Designing a minibinder against a tyrosine-protein phosphatase

A methionine at the very start of the target chain offers a hydrophobic spot on a surface rich in glutamate and aspartate. The target is a tyrosine-protein phosphatase, and a 63-residue minibinder lays its first helix across this site. All structures and binding outcomes here are computed by a prediction model rather than measured.

Target sequence: MLDMHAHILPGVDDGPETVAESLALLEKAESEGITDIIATSHAYSPHYDVPKQQVLQGLEQLKAEMQKEKLNLQLQTGQEIRIHDKVVERIESGEALTLANSKYVLIELPSSGIPAYTVSVIQGMLNLNKVPIIAHPERNRAIAEKPSRLGRLITHGALAQITSGSLVGHFGKNVQRLSMQLVEANLVHAYGTDVHNLETRPAFFEEGLDQLDKHGHHDFADILLENNARILTNEDFILLEPQAIEKKKWWQFIG

Starting binder: MNLSPKDFSRALRRSRFAVRQHDRNAGNDGAQAIIAAHAEKYLRSKGVDLDIDEARRWVEENL

Structure prediction before any mutation:
Amino acid sequence: MLDMHAHILPGVDDGPETVAESLALLEKAESEGITDIIATSHAYSPHYDVPKQQVLQGLEQLKAEMQKEKLNLQLQTGQEIRIHDKVVERIESGEALTLANSKYVLIELPSSGIPAYTVSVIQGMLNLNKVPIIAHPERNRAIAEKPSRLGRLITHGALAQITSGSLVGHFGKNVQRLSMQLVEANLVHAYGTDVHNLETRPAFFEEGLDQLDKHGHHDFADILLENNARILTNEDFILLEPQAIEKKKWWQFIG
Amino acid sequence: MNLSPKDFSRALRRSRFAVRQHDRNAGNDGAQAIIAAHAEKYLRSKGVDLDIDEARRWVEENL
């Protein structure tokens, strides 16, 4: 299986600090049936800005250490790109990395909202034949307040990635409930861990899929994983019809 | 074979998506070996001891 969102490069962002910590993350990933990981260190973020050359160098070094430990994972290039007004230019020039050298680009919104230029960025990327995947929309406050805001971005051609940790309740009950609602509404299309370490930001890769299975959503889980695999082959995602999410009012349960 | 529903779903999913990733990287004979290896490794971790031919048959019967 592919994990399309992971912070595995040592010493570059808020992910692992050492090679030993990175190898522990990779060993855990292999134990969960992961065969491929896309490294998605923060790029153009207020706190971290890991340039392309540092990604390439870090992956080369980590691959060499993997061989010594006999880990059989395939590591792919990528970035978690904080949305900004020049992201389209940086993708066009090749300064910013796509996921696994595909047409898919992992875009992070600020946690507090959706910038006014977001739709213009989506359109600009699509004009370059690049497809934006919005990272962890269930952790965005504007989307949590009004999930139809994600639906609008999808109408303009964006896709979205749901996080394993959200499904298991690692970020709290409200995020967990929203994450399940987004899966059920066909408003998310890819599956990632956003793993940073084993203690406070663990992977939960299989545990997130277990939550979908427990709610009778085996087919949605399999579609998410198939779409993940289509990143590596640069194929179009399986897209189901988006549904509306209605906020239930307490008086609707009083009979 | 007595697997919990969770362990059964995990075994199938690991085997299914190992083939999908392998089809990207290798030919059909290589795919069967990778399927069997992933199934055997996971099932052994759950107390089910299959050889590689038994693991291949298990995958064929359940995928």
């Amino acid at each position: 299986m592919l994990d399309m969102h992971a912070h595995i490069l040592p010493g570059v962002d808020d992910g692992p600090e050492t090679v030993a910590e990175s190898l522990a993350l990779l060993e855990k990933a292999e134990s969960e049936g992961i065969t491929d990981i896309i490294a998605t260190s923060h790029a153009y973020s207020p706190h971290y800005d890991v340039p392309k050359q540092q990604v390439l160098q870090g992956l080369e070094q980590l691959k060499a250490e993997m061989q010594k430990e006999k880990l059989n994972l395939q590591l792919q290039t990528g970035q978690e790109i904080r949305i900004h007004d020049k992201v389209v230019e940086r993708i066009e020039s090749g300064e910013a990395l796509t996921l696994a050298n595909s047409k898919y680009v992992l875009i992070e919104l600020p946690s507090s909202g959706i910038p006014a230029y977001t739709v213009s960025v989506i359109q600009g990327m699509l004009n370059l034949n690049k497809v934006p995947i919005i990272a962890h929309p269930e952790r965005n406050r504007a989307i949590a307040e009004k999930p139809s805001r994600l639906g609008r971005l999808i109408t303009h051609g964006a896709l979205a990635q749901i996080t394993s940790g959200s499904l298991v309740g690692h970020f709290g009950k409200n995020v967990q409930r929203l994450s399940m609602q987004l899966v059920e509404a066909n408003l998310v299309h890819a599956y990632g861990t956003d793993v940073h370490n084993l203690e406070t930001r663990p992977a939960f890769f299989e545990e997130g899929l277990d939550q979908l299975d427990k709610h009778g959503h085996h087919d949605f889980a399999d579609i998410l994983l198939e779409n993940n695999a289509r990143i590596l082959t640069n194929e179009d995602f399986i897209l189901l019809e988006p549904q509306a999410i209605e906020k239930k009012k307490w008086w609707q349960f009083i009979g | 074979m007595n697997l919990s529903p969770k362990d059964f779903s995990r075994a199938l999913r690991r085997s299914r998506f190992a083939v999908r990733q392998h089809d990207r990287n290798a030919g059909n004979d290589g795919a069967q070996a990778i399927i069997a290896a992933h199934a055997e490794k996971y099932l052994r971790s759950k107390g089910v001891d299959l050889d590689i031919d038994e693991a291949r048959r298990w995958v064929e019967e359940n995928l």

Each trial mutates the current lead, the best design so far, and is compared with it. Mutated residues always belong to the binder and lie in its first helix.

Trial 1. Arg10 forms salt bridges with the target's Glu206 and Asp210. Arg14 pairs with Glu206, hydrogen-bonds to the Ser31 backbone and touches Glu32 and Gly33. Do Arg10→Phe and Arg14→Tyr together raise binding?

Prediction: They do, greatly, and both are carried forward. The pose shifts, with Phe10 against the target's Glu206 and Asp210, and Tyr14 against Met1 and Gly33. Covering the methionine with a ring may help, but this trial cannot separate the mutations.

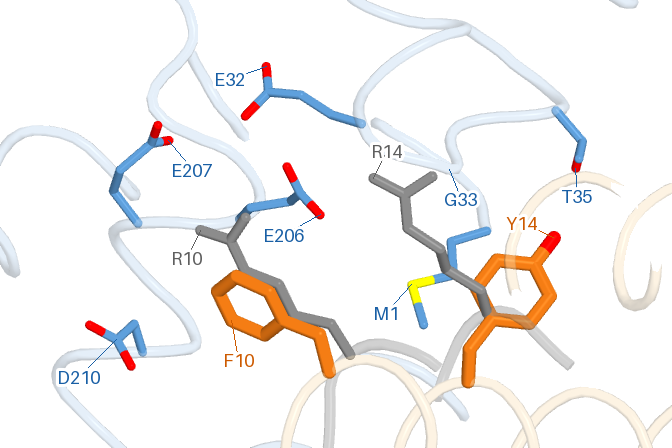
Arg10→Phe and Arg14→Tyr near the target's Met1, Gly33, Glu206 and Asp210, with old side chains gray, new ones orange and target residues blue. The close-ups each come from a single predicted structure, whose polar contacts are dashed; the text goes by what most predictions agree on, which may be fewer bonds.

Trial 2. Arg13 lies against the target's Met1, Leu209 and Leu225 and pairs with Asp213. Would the Arg13→Thr variant lose grip?

Prediction: Yes, its grip would loosen sharply, and no reliable pose emerges. Threonine probably lacks both the reach to cover the leucines and the charge to engage the aspartate.

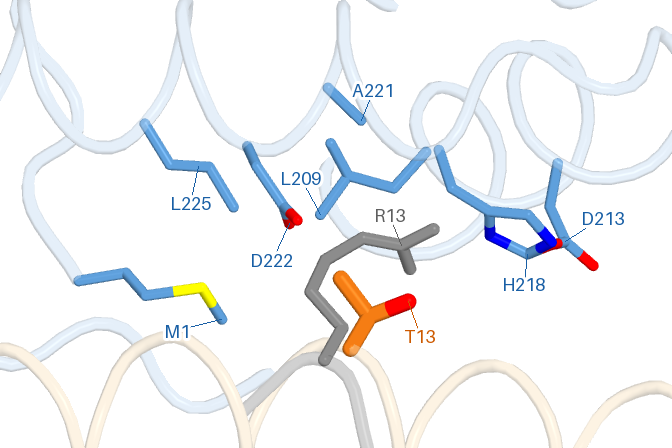
Arg13→Thr near the target's Leu209, Asp213 and Leu225.

Trial 3. Does Arg13→Tyr, replacing that same arginine between the target's leucines and Asp213, favour or disfavour binding?

Prediction: It strongly disfavours binding, leaving the placement uncertain. Bulk alone seems unable to replace a flexible chain with a positive tip.

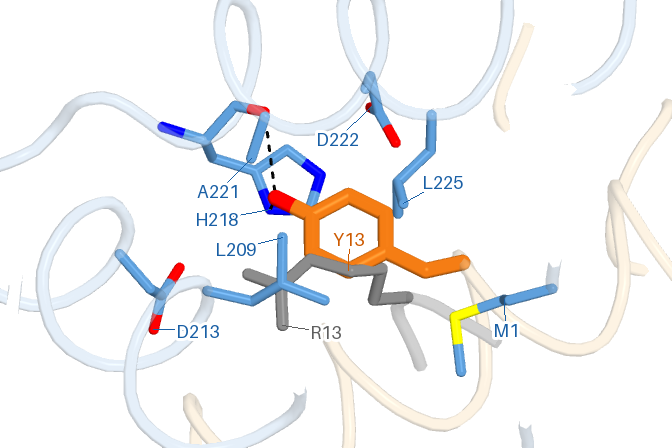
Arg13→Tyr near the target's Met1, Leu209, Asp213 and Leu225.

Trial 4. Arg20 forms a salt bridge with the target's Glu226. Which direction does affinity move with Arg20→His?

Prediction: Upward, and His20 joins the current lead. It hydrogen-bonds to the same glutamate, while the binder's Lys6 leaves the target's Asp210. These contacts do not readily explain the gain.

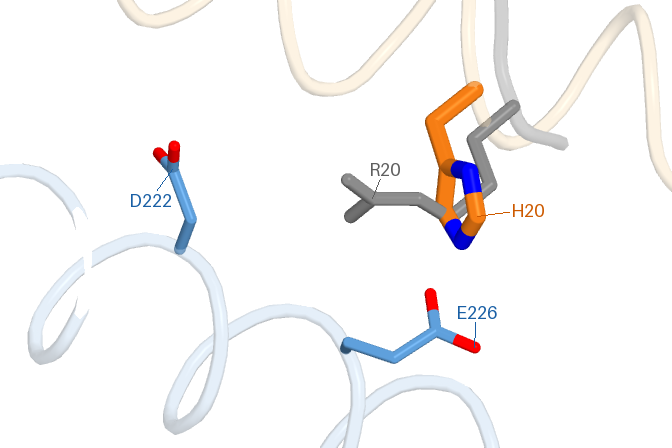
Arg20→His beside the target's Asp222 and Glu226.

Trial 5. Arg24 pairs with the target's Glu226 and Glu235, close to the like charge of Arg230. Does Arg24→Gln raise binding?

Prediction: It doesn't; it lowers it steeply. Gln24 finds no stable partner, and the binder's His20 and Gln21 lose their hydrogen bonds to the target's Glu226. A positive charge probably secures this end of the helix.

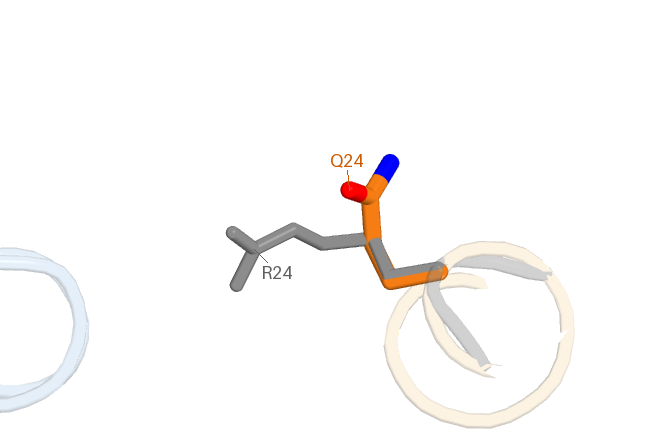
Arg24→Gln, with the old binder laid onto the new pose and no target residue near enough to draw.

Trial 6. Phe10 rests against the target's Glu206 and Asp210. If Phe10→Arg restored the original residue, would the binder lose grip?

Prediction: No, its grip would tighten, and this variant becomes the current lead. Arg10 regains its salt bridges, and the binder's Arg13 now also reaches the target's Asp210 and Glu206 backbone. Charge appears to suit this acidic spot better than a ring, suggesting that Tyr14 drove the gain in trial 1.

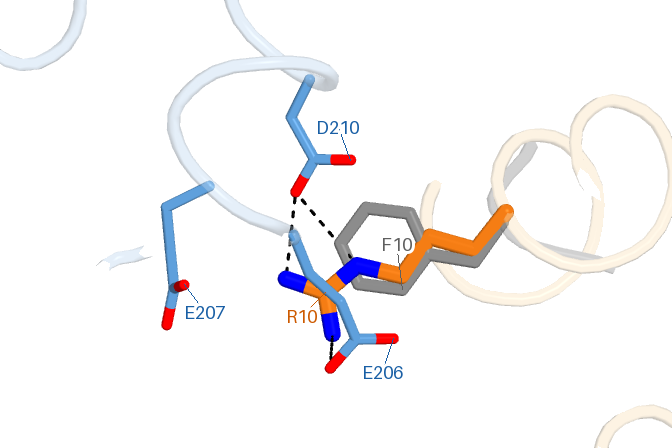
Phe10→Arg beside the target's Glu206, Glu207 and Asp210.

Trial 7. Arg10 pairs with the target's Glu206 and Asp210, while Tyr14 covers Met1 and hydrogen-bonds to the Gly33 backbone. Do Arg10→Gln and Tyr14→His together favour or disfavour binding?

Prediction: They heavily disfavour it, and the model cannot settle on a pose. The lost charge, the smaller ring or both could be responsible.

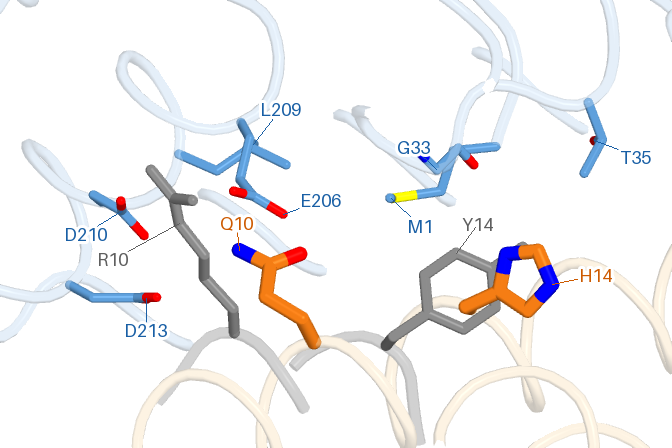
Arg10→Gln and Tyr14→His near the target's Met1, Gly33, Glu206 and Asp210.

Trial 8. Phe17 sits on the target's hydrophobic Met1, Leu225 and Ala229. Which way does affinity move with Phe17→Gly?

Prediction: Far downward, with no dependable docking. Glycine has no side chain to cover this patch and may also destabilise the helix.

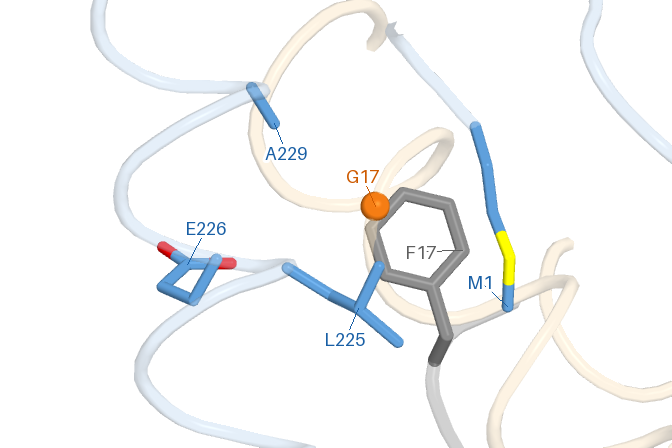
Phe17→Gly, laid onto the earlier design's pose, near the target's Met1, Leu225 and Ala229.

Trial 9. Tyr14 contacts the target's Met1 and Gly33, and Arg16 forms a salt bridge with Asp222. Do Tyr14→Gln and Arg16→Asn together raise binding?

Prediction: They don't; it falls a long way, and the binding mode is unresolved. A ring and a charge disappear at once, so neither can be singled out.

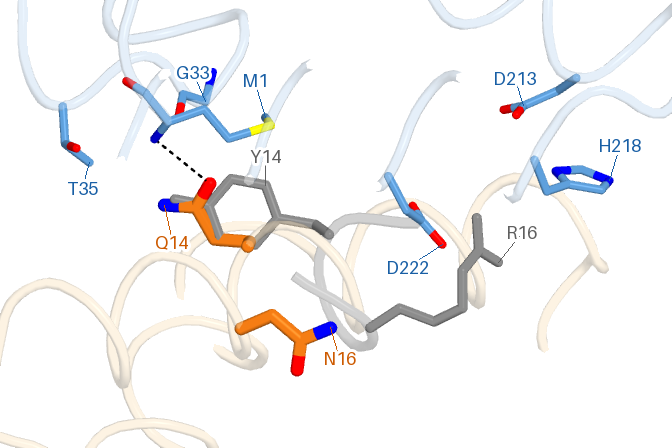
Tyr14→Gln and Arg16→Asn near the target's Met1, Gly33 and Asp222.

Trial 10. Arg10 offsets the negative charges of the target's Glu206 and Asp210. Would the Arg10→Glu variant lose grip?

Prediction: Yes, its grip would weaken drastically, and no convincing pose remains. Since neutral phenylalanine was tolerated here, repulsion between acids probably adds to the cost of losing the salt bridges.

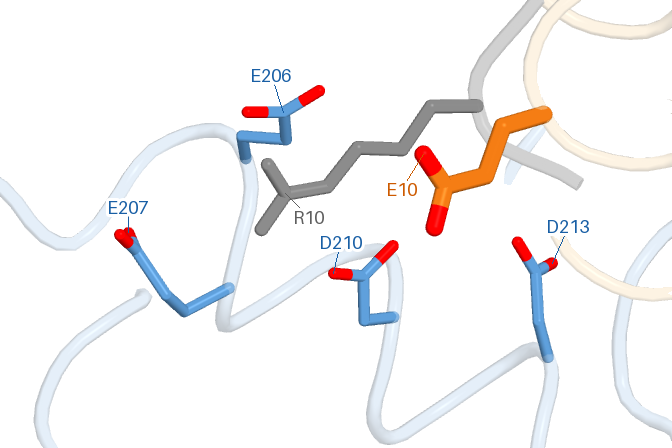
Arg10→Glu near the target's Glu206, Glu207 and Asp210.

Trial 11. Tyr14 lies over the target's Met1 and bonds to the Gly33 backbone. Does Tyr14→Glu alone favour or disfavour binding?

Prediction: It disfavours binding by a wide margin. Glu14 still touches the methionine but loses Gly33, and the binder's Arg13 gives up its hydrogen bond to the target's Glu206 backbone. The ring and hydroxyl likely both matter, and extra negative charge may be unwelcome on this acidic face.

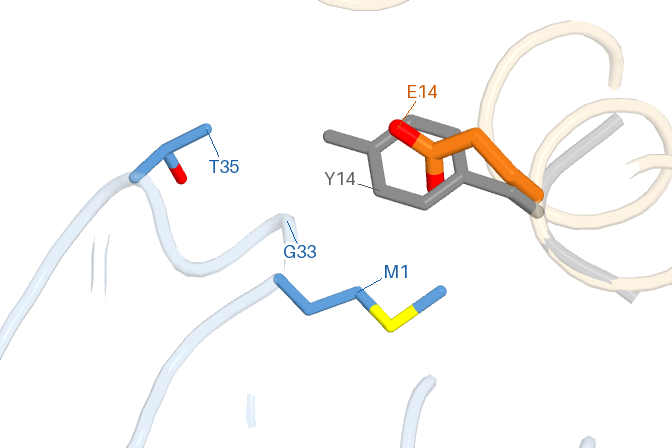
Tyr14→Glu beside the target's Met1, Gly33 and Thr35.

Trial 12. Phe17 spans the target's Met1, Leu225 and Ala229. Where does affinity go with Phe17→Leu?

Prediction: Sharply downward, without a trustworthy pose. Leucine is hydrophobic and comfortable in a helix, so the likely shortfall is the size and flat face of the ring.

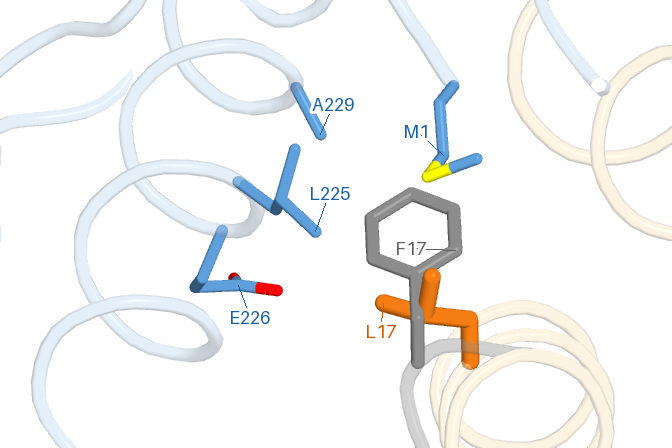
Phe17→Leu near the target's Met1, Leu225 and Ala229.

Trial 13. Arg13 touches the target's Leu209 and Leu225, pairs with Asp210 and Asp213, and bonds to the Glu206 backbone. His20 now only grazes Glu226. Do Arg13→Gln and His20→Gln together raise binding?

Prediction: They don't; they lower it severely, and the placement is uncertain. The earlier substitutions of Arg13 make its loss the likelier cause, though it is not isolated here.

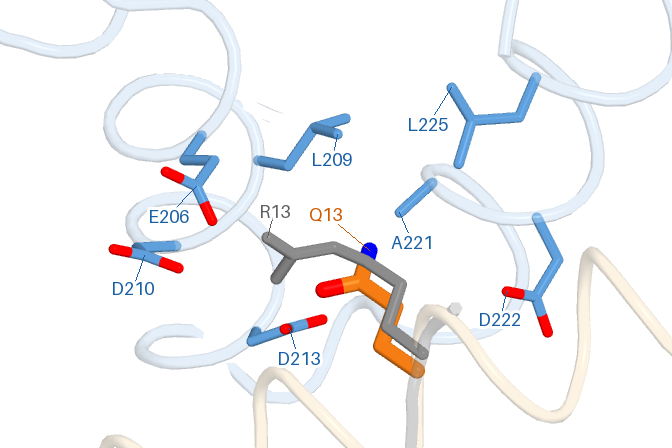
Arg13→Gln, laid onto the earlier design's pose, near the target's Leu209, Asp210, Asp213 and Leu225.

Trial 14. Arg24 forms salt bridges with the target's Glu226 and Glu235. Would the Arg24→Lys variant lose grip?

Prediction: No, its grip stays about the same, and the current lead keeps arginine. Lysine pairs with the same glutamates. Set beside the glutamine result, this suggests that positive charge matters more than the shape of the tip.

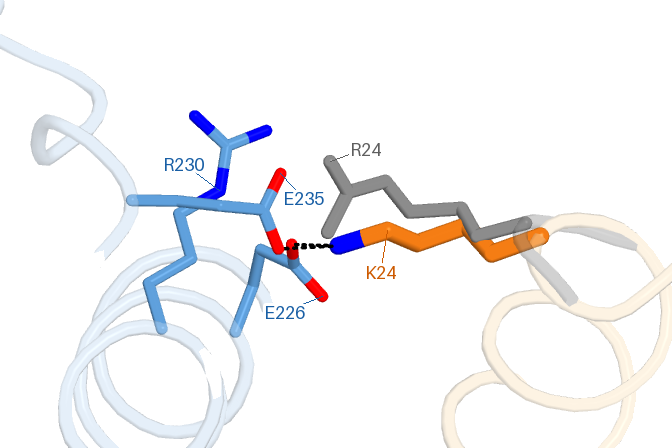
Arg24→Lys among the target's Glu226, Arg230 and Glu235.

Trial 15. Arg10 pairs with the target's Glu206 and Asp210, and Gln21 hydrogen-bonds to Glu226. Do Arg10→Lys and Gln21→Tyr together favour or disfavour binding?

Prediction: They strongly disfavour it. Lys10 keeps only the target's Asp210, and Tyr21 lies against Leu232 instead of Glu226. The binder's Ser9 and Arg13 also lose polar contacts. Either mutation could have disturbed the seating of the helix.

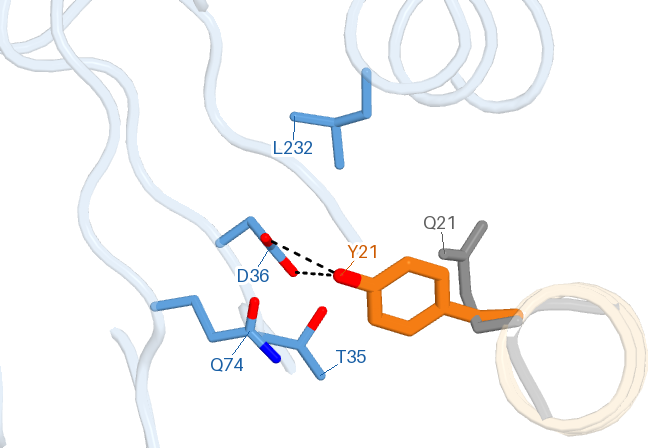
Gln21→Tyr, with the old binder laid onto the new pose, near the target's Thr35, Asp36 and Leu232.

Trial 16. Phe17 covers the patch formed by the target's Met1, Leu225 and Ala229. Which direction does affinity move with Phe17→Ile?

Prediction: Steeply downward, and no credible pose is found. Like leucine, isoleucine probably cannot fill the space the ring occupies.

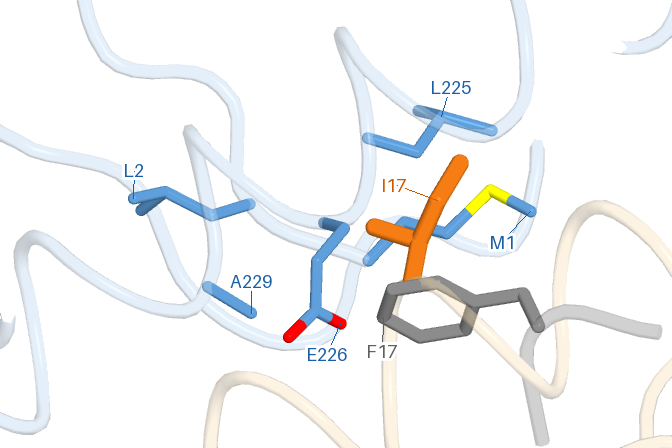
Phe17→Ile, laid onto the earlier design's pose, near the target's Met1, Leu225 and Ala229.

The best design overall comes from trial 6 and differs from the start by Arg14→Tyr and Arg20→His. It is predicted to bind far better, with a confidently modelled interface.

Final binder: MNLSPKDFSRALRYSRFAVHQHDRNAGNDGAQAIIAAHAEKYLRSKGVDLDIDEARRWVEENL

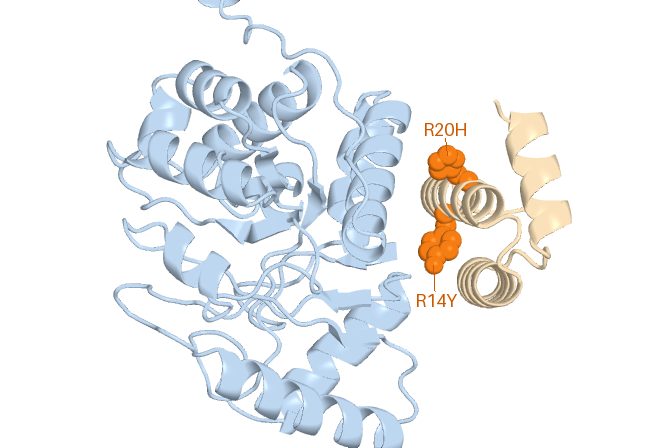
The final complex, with the target pale blue, the binder pale orange and the side chains that differ from the start as orange spheres.

The predictions favour a helix with an aromatic centre and positive flanks. On the binder, Phe17 covers the target's Met1, Leu225 and Ala229, while Tyr14 covers Met1 and bonds to the Gly33 backbone. Arg13 supplies both length over Leu209 and Leu225 and charge for Asp210 and Asp213. Arginine is preferred at position 10, facing Glu206 and Asp210, and either arginine or lysine serves at 24, facing Glu226 and Glu235. Histidine is favoured over arginine at 20, for unclear reasons.

The binder's Ser9, Arg16 and Gln21, with His38, Lys41, Tyr42 and Lys46 in its second helix, add modelled contacts whose individual worth is untested. The predictions argue against acids at binder positions 10 and 14, neutral replacements at 13 and 24, and smaller side chains at 17, even hydrophobic ones.